The target is a globin from Desulfobacterales, possibly one domain of a larger protein. Its binding site is a largely helical surface where aromatic side chains lie among charged and polar ones, and the binder is a nanobody of 119 residues.

Target sequence: MNIEKLTEITPDLSKMPEKAISELSEKMDLLLAEMNEIMCKRPDVKSLVGEDNIQMMKDNHANHLRFVYSLLKQYNKKVLVDTVCWVYRSYRSRGFHVNYWAAQINTWIEIFKKHLSNTTYEAISPLYEWFSITIPHFSNLSDEELSNAQISVSCDKET

Starting nanobody: QVQLAETGGGLVQPGGARTLSCAASESNSELIAMGWYRQAPGKPRELVAEIGGQIYALYGDSLKGRFTISRDNAANTVNLQMNNLAPEDTALYYCNAEFKHGDKTHDYWGQGTQVTVSS

This is the structural model for those sequences.
Amino acid sequence: MNIEKLTEITPDLSKMPEKAISELSEKMDLLLAEMNEIMCKRPDVKSLVGEDNIQMMKDNHANHLRFVYSLLKQYNKKVLVDTVCWVYRSYRSRGFHVNYWAAQINTWIEIFKKHLSNTTYEAISPLYEWFSITIPHFSNLSDEELSNAQISVSCDKET
Amino acid sequence: QVQLAETGGGLVQPGGARTLSCAASESNSELIAMGWYRQAPGKPRELVAEIGGQIYALYGDSLKGRFTISRDNAANTVNLQMNNLAPEDTALYYCNAEFKHGDKTHDYWGQGTQVTVSS
Repeated sequence: MNIEKLTEITPDLSKMPEKAISELSEKMDLLLAEMNEIMCKRPDVKSLVGEDNIQMMKDNHANHLRFVYSLLKQYNKKVLVDTVCWVYRSYRSRGFHVNYWAAQINTWIEIFKKHLSNTTYEAISPLYEWFSITIPHFSNLSDEELSNAQISVSCDKET
Repeated sequence: QVQLAETGGGLVQPGGARTLSCAASESNSELIAMGWYRQAPGKPRELVAEIGGQIYALYGDSLKGRFTISRDNAANTVNLQMNNLAPEDTALYYCNAEFKHGDKTHDYWGQGTQVTVSS
């Protein structure tokens, strides 16, 4: 599946309720702290992110929430898809395992169900369903691009 | 062809601070991400920081909290604030920009700007 088709299947978040956006913003520190706690306690966390990447994982949790918040305030499906594609490549190239993505998304869903009102969770759940179903597609795209870049890494500067 | 203009390098004392800046020339292609890499003598090039999706920042492990990357969306400019610099931060710092040309992405690199931390 290519970027164009991934963009076509994005949910429509352009009419996100202000109350849902406000609740996410108000609870952002709580959600981040819970995510860091749960993921750091996983017995397999170093296998998922790499031996020295616990801080990079925590930075990703903060990045994820800030990025989702910005999308809910001003939705742009092209920005969503292009950023996710870049995120996959960036973390994969730095030692994050492909299984990290499912672990991350499933954990966010658990945290949101626990701490968000039903109304807010229902409003954002189409985005997280899209994150879940697109994992294999983004994983394939990022690994293909990394393989192609590695083949051409001997090329000098493009500028 | 995209061109990258790097500024801010030079000599700095240990414990000092410095801001690197990189501006990408105008392009019909879409800017996906910008970042900084560095290469010290005898070492491979390593990630310092990248920023994508306007606010999604990613840092190299050796740089824990000392460096901050930010992006000026209006100017296709990325800044790297470096604090508490040490001799091991001495390196040639390269700006990188990733652009989307159709359904493909391309990386562009600057010439590099030298940061030297005197011991």

Residues are numbered sequentially along each chain, not by an antibody convention. All structures and binding outcomes here are computational estimates, and none has been measured. Each design is made from, and compared with, the best one so far, called the working design.

## Design 1: position 33

Methionine goes in place of Ala33, a CDR1 residue resting against the target's Trp86. In predicted binding, the variant roughly matches the starting design, so alanine stays. Methionine meets the same tryptophan and finds no further partner, which suggests that its extra length adds little.

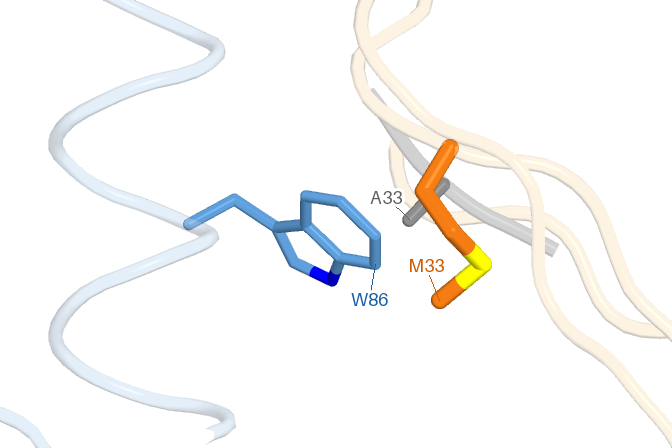
Methionine in place of Ala33 beside the target's Trp86, with the old side chain gray, the new one orange and the target's residues blue. The close-ups each come from a single predicted structure, whose polar contacts are dashed; the text counts only contacts that most of the models share.

## Design 2: position 55

Leucine goes in place of Ile55, which lies in CDR2 against the target's Arg66 and Phe67. The change is predicted to be unfavorable for binding and is dropped. Leucine keeps Arg66 but loses Phe67. Since the two side chains are isomers, the position of the branch probably matters.

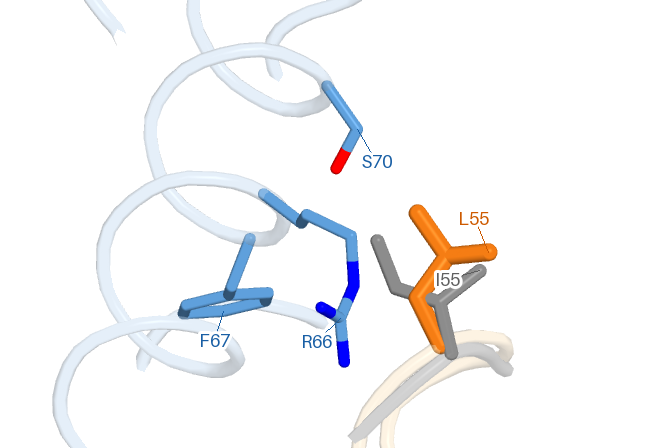
Leucine in place of Ile55, with the target's Arg66, Phe67 and Ser70.

## Design 3: positions 51 and 56

CDR2 receives proline in place of Ile51 and lysine in place of Tyr56. Ile51 only grazes the target's Trp86, whereas Tyr56 contacts its Asn63, Phe67, Trp86, Val87 and Tyr91 and hydrogen-bonds to Asn60. In the model, the pair appears highly detrimental to binding and is discarded. No reliable pose emerges. Proline may distort the backbone, and lysine may suit the aromatic surroundings poorly.

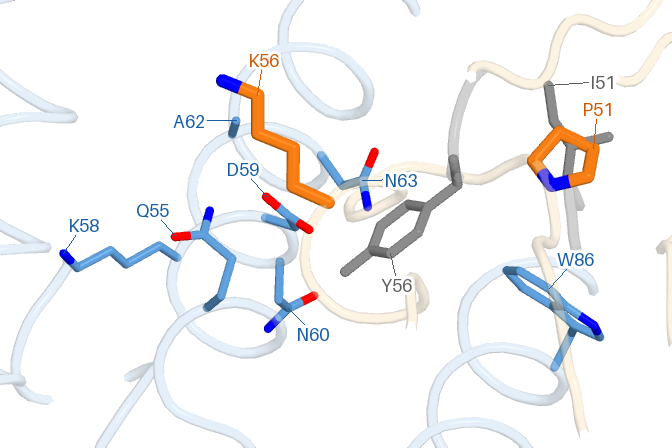
Proline in place of Ile51 and lysine in place of Tyr56, overlaid on the earlier pose, with target residues including Asn60, Asn63 and Trp86.

## Design 4: position 32

Valine goes in place of Ile32, a CDR1 residue touching the target's Asp82 and Trp86. The result is a predicted loss of affinity, and isoleucine stays. Valine, one carbon smaller, retains only Trp86, so reduced packing is the likely cost.

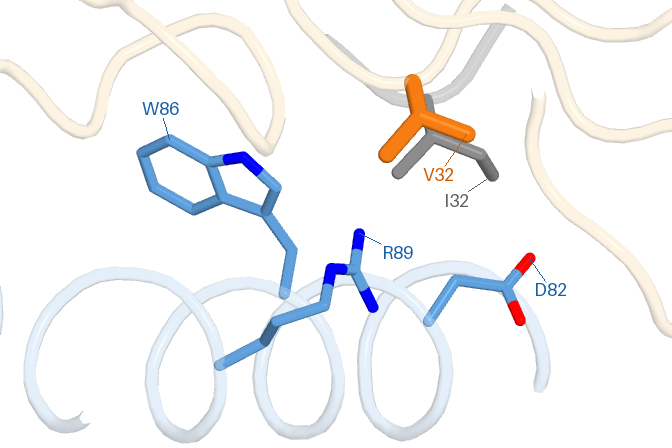
Valine in place of Ile32, with the target's Asp82, Trp86 and Arg89.

## Design 5: position 105

Tyrosine goes in place of Thr105, a CDR3 residue that scarcely reaches the target's Arg89 and Glu145. The prediction is that the binder may well hold the target more avidly, and this becomes the working design. Tyrosine lies against the target's Ile3, Asp82, Cys85 and Arg89 and hydrogen-bonds to Asp82. Its ring probably fills space that threonine leaves empty, while its hydroxyl suits a carboxylate neighbor.

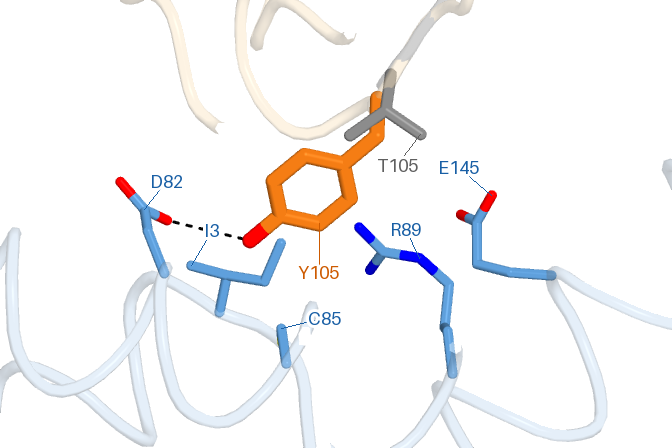
Tyrosine in place of Thr105, with the target's Ile3, Asp82, Cys85, Arg89 and Glu145.

## Design 6: positions 32 and 50

Valine in place of Ile32 is combined with tyrosine in place of Glu50 in CDR2. Both original residues touch the target's Trp86, and Ile32 also meets Asp82. The complex is expected to form far less readily, and neither change is kept. The binder cannot be placed with confidence. Valine is already unfavorable alone, and tyrosine may add crowding near Trp86.

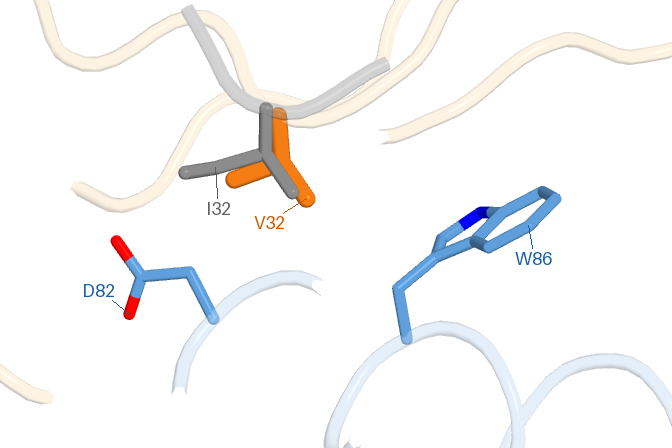
Valine in place of Ile32, with the target's Asp82 and Trp86.

## Design 7: position 105

Glutamate goes in place of Tyr105, which contacts the target's Ile3, Asp82, Cys85 and Arg89. In predicted binding, it falls far behind the working design, so tyrosine stays. Glutamate forms a salt bridge with Arg89 but sits near the target's like-charged Glu145, and the binder's Leu47 and Leu58 also lose contacts. The ion pair apparently cannot replace the ring's packing and hydrogen bond.

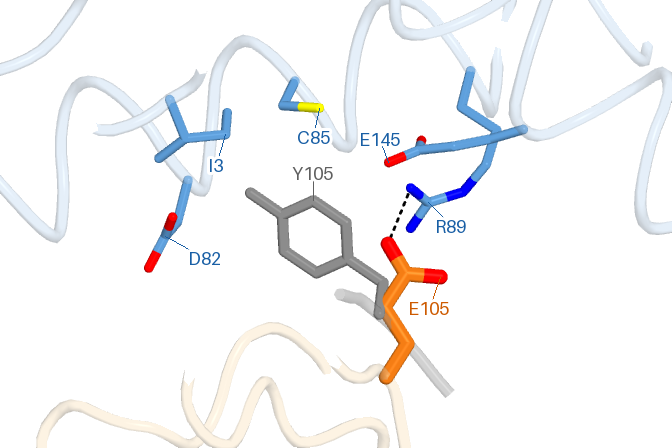
Glutamate in place of Tyr105, with the target's Ile3, Asp82, Cys85, Arg89 and Glu145.

## Design 8: positions 56 and 103

Arginine goes in place of Tyr56, amid the target's Phe67, Trp86 and Tyr91, and glutamate in place of Asp103, a CDR3 residue skimming the target's Asn2, Ile3 and Glu4. The pair is computed to be very unfavorable for binding and is dropped. Arginine preserves most of tyrosine's contacts but loses Tyr91. Glutamate hydrogen-bonds to the Ile3 backbone but approaches the negative Glu4. Either charge burial or repulsion could be responsible.

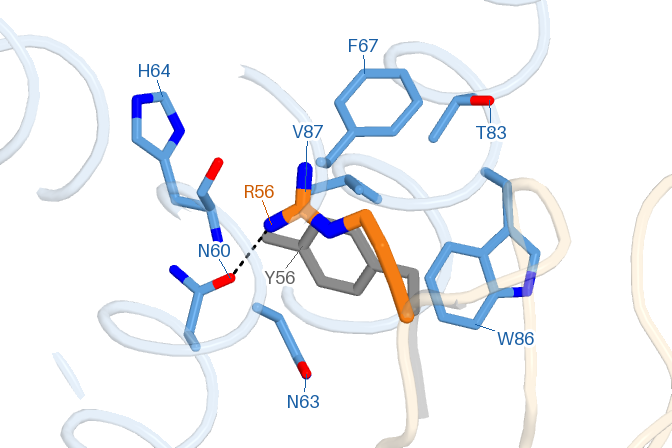
Arginine in place of Tyr56, with target residues including Asn60, Phe67, Trp86 and Val87.

## Design 9: positions 33 and 58

Arginine goes in place of Ala33, and tyrosine in place of Leu58 in CDR2. Both original residues rest on the target's Trp86, and Leu58 also touches Tyr91. The combination appears severely detrimental to modelled binding and is set aside. Without a dependable pose, contacts cannot explain this, although two larger side chains might overcrowd Trp86.

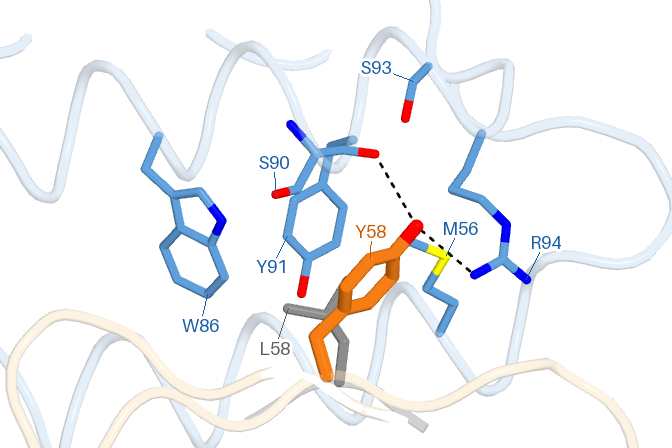
Tyrosine in place of Leu58, with target residues including Trp86, Tyr91 and Arg94.

## Design 10: position 57

Leucine goes in place of Ala57, a CDR2 residue with a backbone hydrogen bond to the target's Asn63. The variant shows a predicted gain in affinity and becomes the working design. Leucine keeps that bond and adds no contact of its own. Nearby, the binder's Ile55 gains a backbone hydrogen bond to the target's Arg66, and Tyr56 trades the target's Asn60 and Tyr91 for Thr83. The loop may settle differently, but the contacts give no clear explanation.

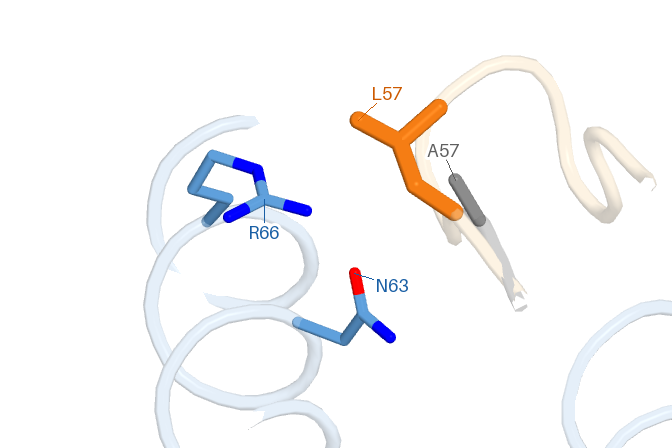
Leucine in place of Ala57, with the target's Asn63 and Arg66.

## Design 11: position 52

Phenylalanine goes in place of Gly52, a CDR2 residue in marginal contact with the target's Trp86. The binder is expected to bind much less avidly, and glycine stays. The ring reaches the target's Asp82, Thr83 and Trp86, while the binder's Tyr105 loses its packing against Asp82. New contacts need not help: this position probably has little room, or needs glycine's backbone freedom.

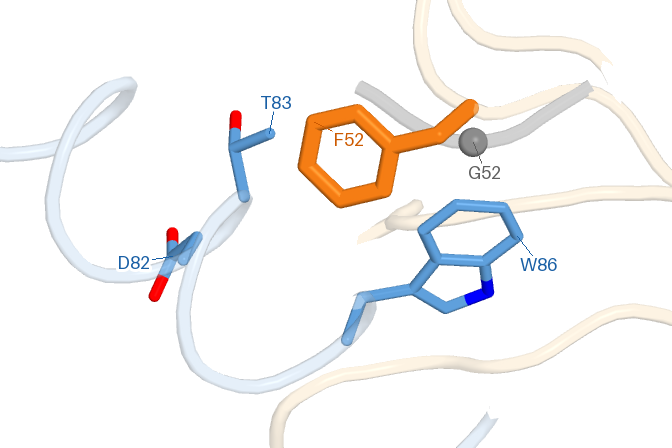
Phenylalanine in place of Gly52, with the target's Asp82, Thr83 and Trp86.

## Design 12: position 98

Tyrosine goes in place of Glu98, the CDR3 residue salt-bridged to the target's Arg89. The complex is predicted to form about as readily, so the working design stands. Tyrosine contacts the target's Trp86, Arg89 and Glu145, hydrogen-bonding to the last. The binder's Asp107 takes over the salt bridge, while Tyr105 loses its packing on Arg89. Gains and losses seem to cancel.

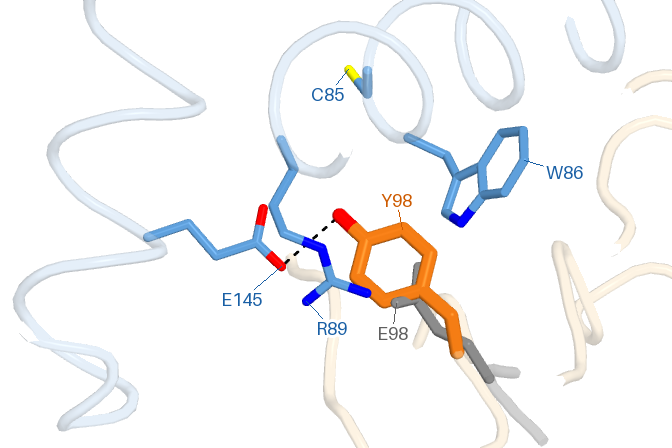
Tyrosine in place of Glu98, with the target's Cys85, Trp86, Arg89 and Glu145.

## Design 13: position 105

Aspartate goes in place of Tyr105, which covers the target's Ile3, Asp82, Cys85 and Arg89. The variant is computed to underperform the working design by a wide margin and is dropped. Aspartate makes only a salt bridge to Arg89, and the binder's Glu30 and Lys100 lose theirs to the target's Lys78 and Asp82. As with glutamate, an acid seems a poor exchange for the ring.

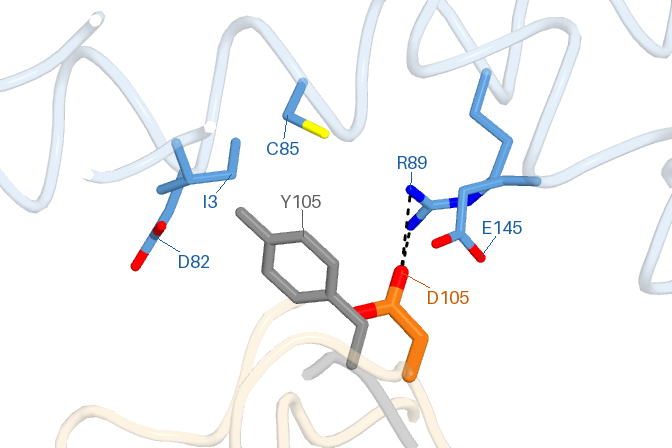
Aspartate in place of Tyr105, with the target's Ile3, Asp82, Cys85, Arg89 and Glu145.

## Design 14: positions 53 and 103

Phenylalanine goes in place of Gly53, which brushes the target's Thr83 from CDR2, and methionine in place of Asp103, near the target's like-charged Glu4. The pair is predicted to be strongly unfavorable for binding and is not kept. Phenylalanine meets the target's Phe67 and Val79, methionine meets its Ile3 and Glu4, and the binder's Glu30 loses its salt bridge. Replacing glycine may strain the loop, but neither change is tested alone.

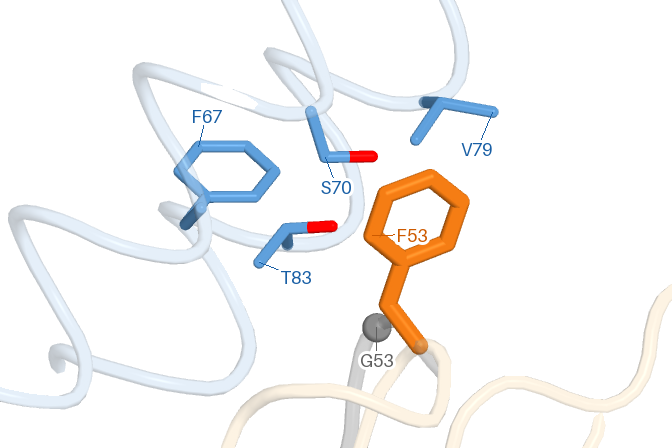
Phenylalanine in place of Gly53, with the target's Phe67, Ser70, Val79 and Thr83.

## Design 15: positions 52 and 56

Methionine goes in place of Gly52, at the edge of the target's Trp86, and serine in place of Tyr56, which now touches the target's Asn63, Phe67, Thr83, Trp86 and Val87. Together they appear very detrimental to predicted binding and are discarded. Methionine contacts Asp82, Thr83 and Trp86, serine hardly reaches Asn63, and the binder shifts on the target. Added bulk at 52 and the missing ring at 56 may both contribute.

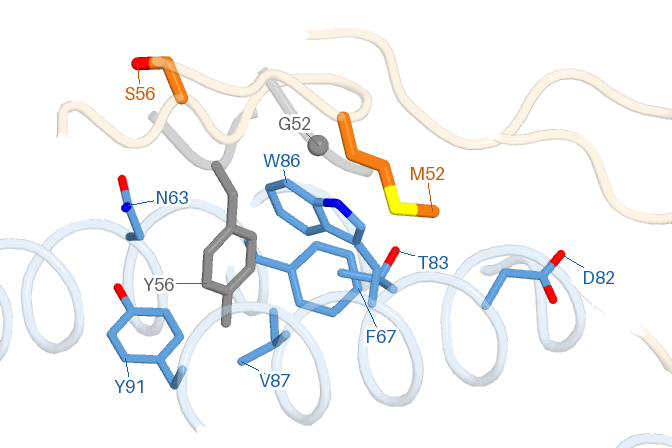
Methionine in place of Gly52 and serine in place of Tyr56, with target residues including Asn63, Phe67, Thr83 and Trp86.

## Design 16: positions 56 and 100

Tryptophan goes in place of Tyr56, beside the target's Phe67, Trp86 and Val87, and arginine in place of Lys100, a CDR3 residue salt-bridged to the target's Asp82. The variant gives a predicted affinity gain, and both changes are kept. Tryptophan retains most of tyrosine's partners, adds the target's Asn60, His64 and Tyr91, and hydrogen-bonds to Tyr91. Arginine keeps the salt bridge and reaches the target's Ile3. Elsewhere, the binder's Glu50 gains a hydrogen bond to Trp86, while Glu30 loses its salt bridge. The larger ring plausibly fills its pocket better, although the credit cannot be divided between the changes.

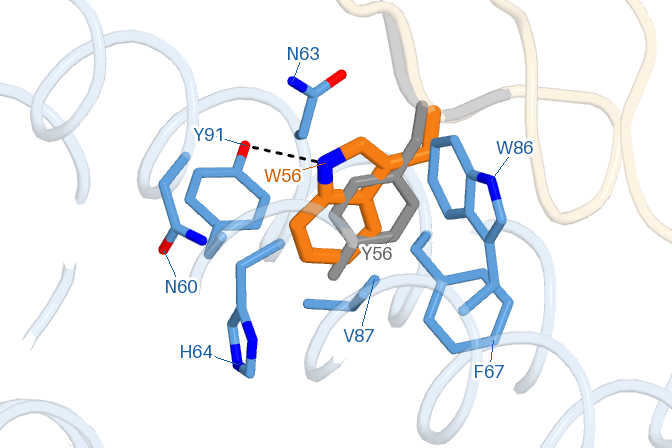
Tryptophan in place of Tyr56, with target residues including His64, Phe67, Trp86 and Tyr91.

## The resulting binder

Design 16 is the best overall, with predicted binding far better than that of the starting nanobody and a confidently modelled interface. It carries tryptophan in place of Tyr56, leucine in place of Ala57, arginine in place of Lys100 and tyrosine in place of Thr105.

Final sequence: QVQLAETGGGLVQPGGARTLSCAASESNSELIAMGWYRQAPGKPRELVAEIGGQIWLLYGDSLKGRFTISRDNAANTVNLQMNNLAPEDTALYYCNAEFRHGDKYHDYWGQGTQVTVSS

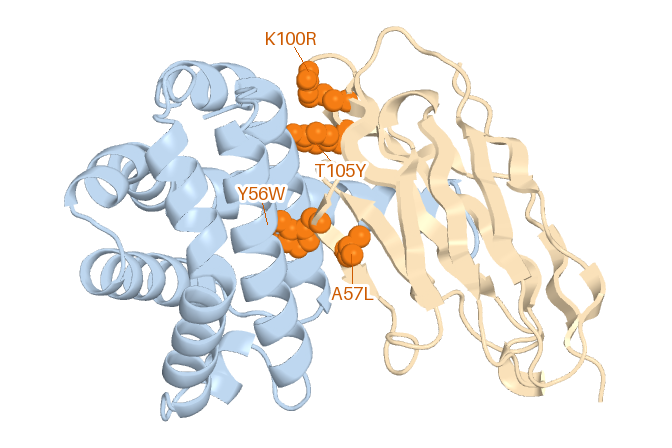
The whole final complex, with the target pale blue, the binder pale orange and the side chains that differ from the start as orange spheres.

The predictions favor a binder with two aromatic anchors. Position 56 suits a large ring among the target's Phe67, Trp86, Val87 and Tyr91, and position 105 suits a tyrosine that covers the target's Ile3, Cys85 and Arg89 while hydrogen-bonding to Asp82. Around these anchors, the predictions favor isoleucine at 32 and 55 and leucine at 57. The best design also keeps Leu58 against the target's Trp86 and Tyr91 and a positive side chain at 100 opposite Asp82. Position 33 accepts alanine or methionine, and position 98 glutamate or tyrosine.

The predictions argue against an acid at 105, even one that gains a salt bridge, and against bulk at 52. On the weaker evidence of paired changes, they also discourage a positive or small residue at 56 and a large one at 53.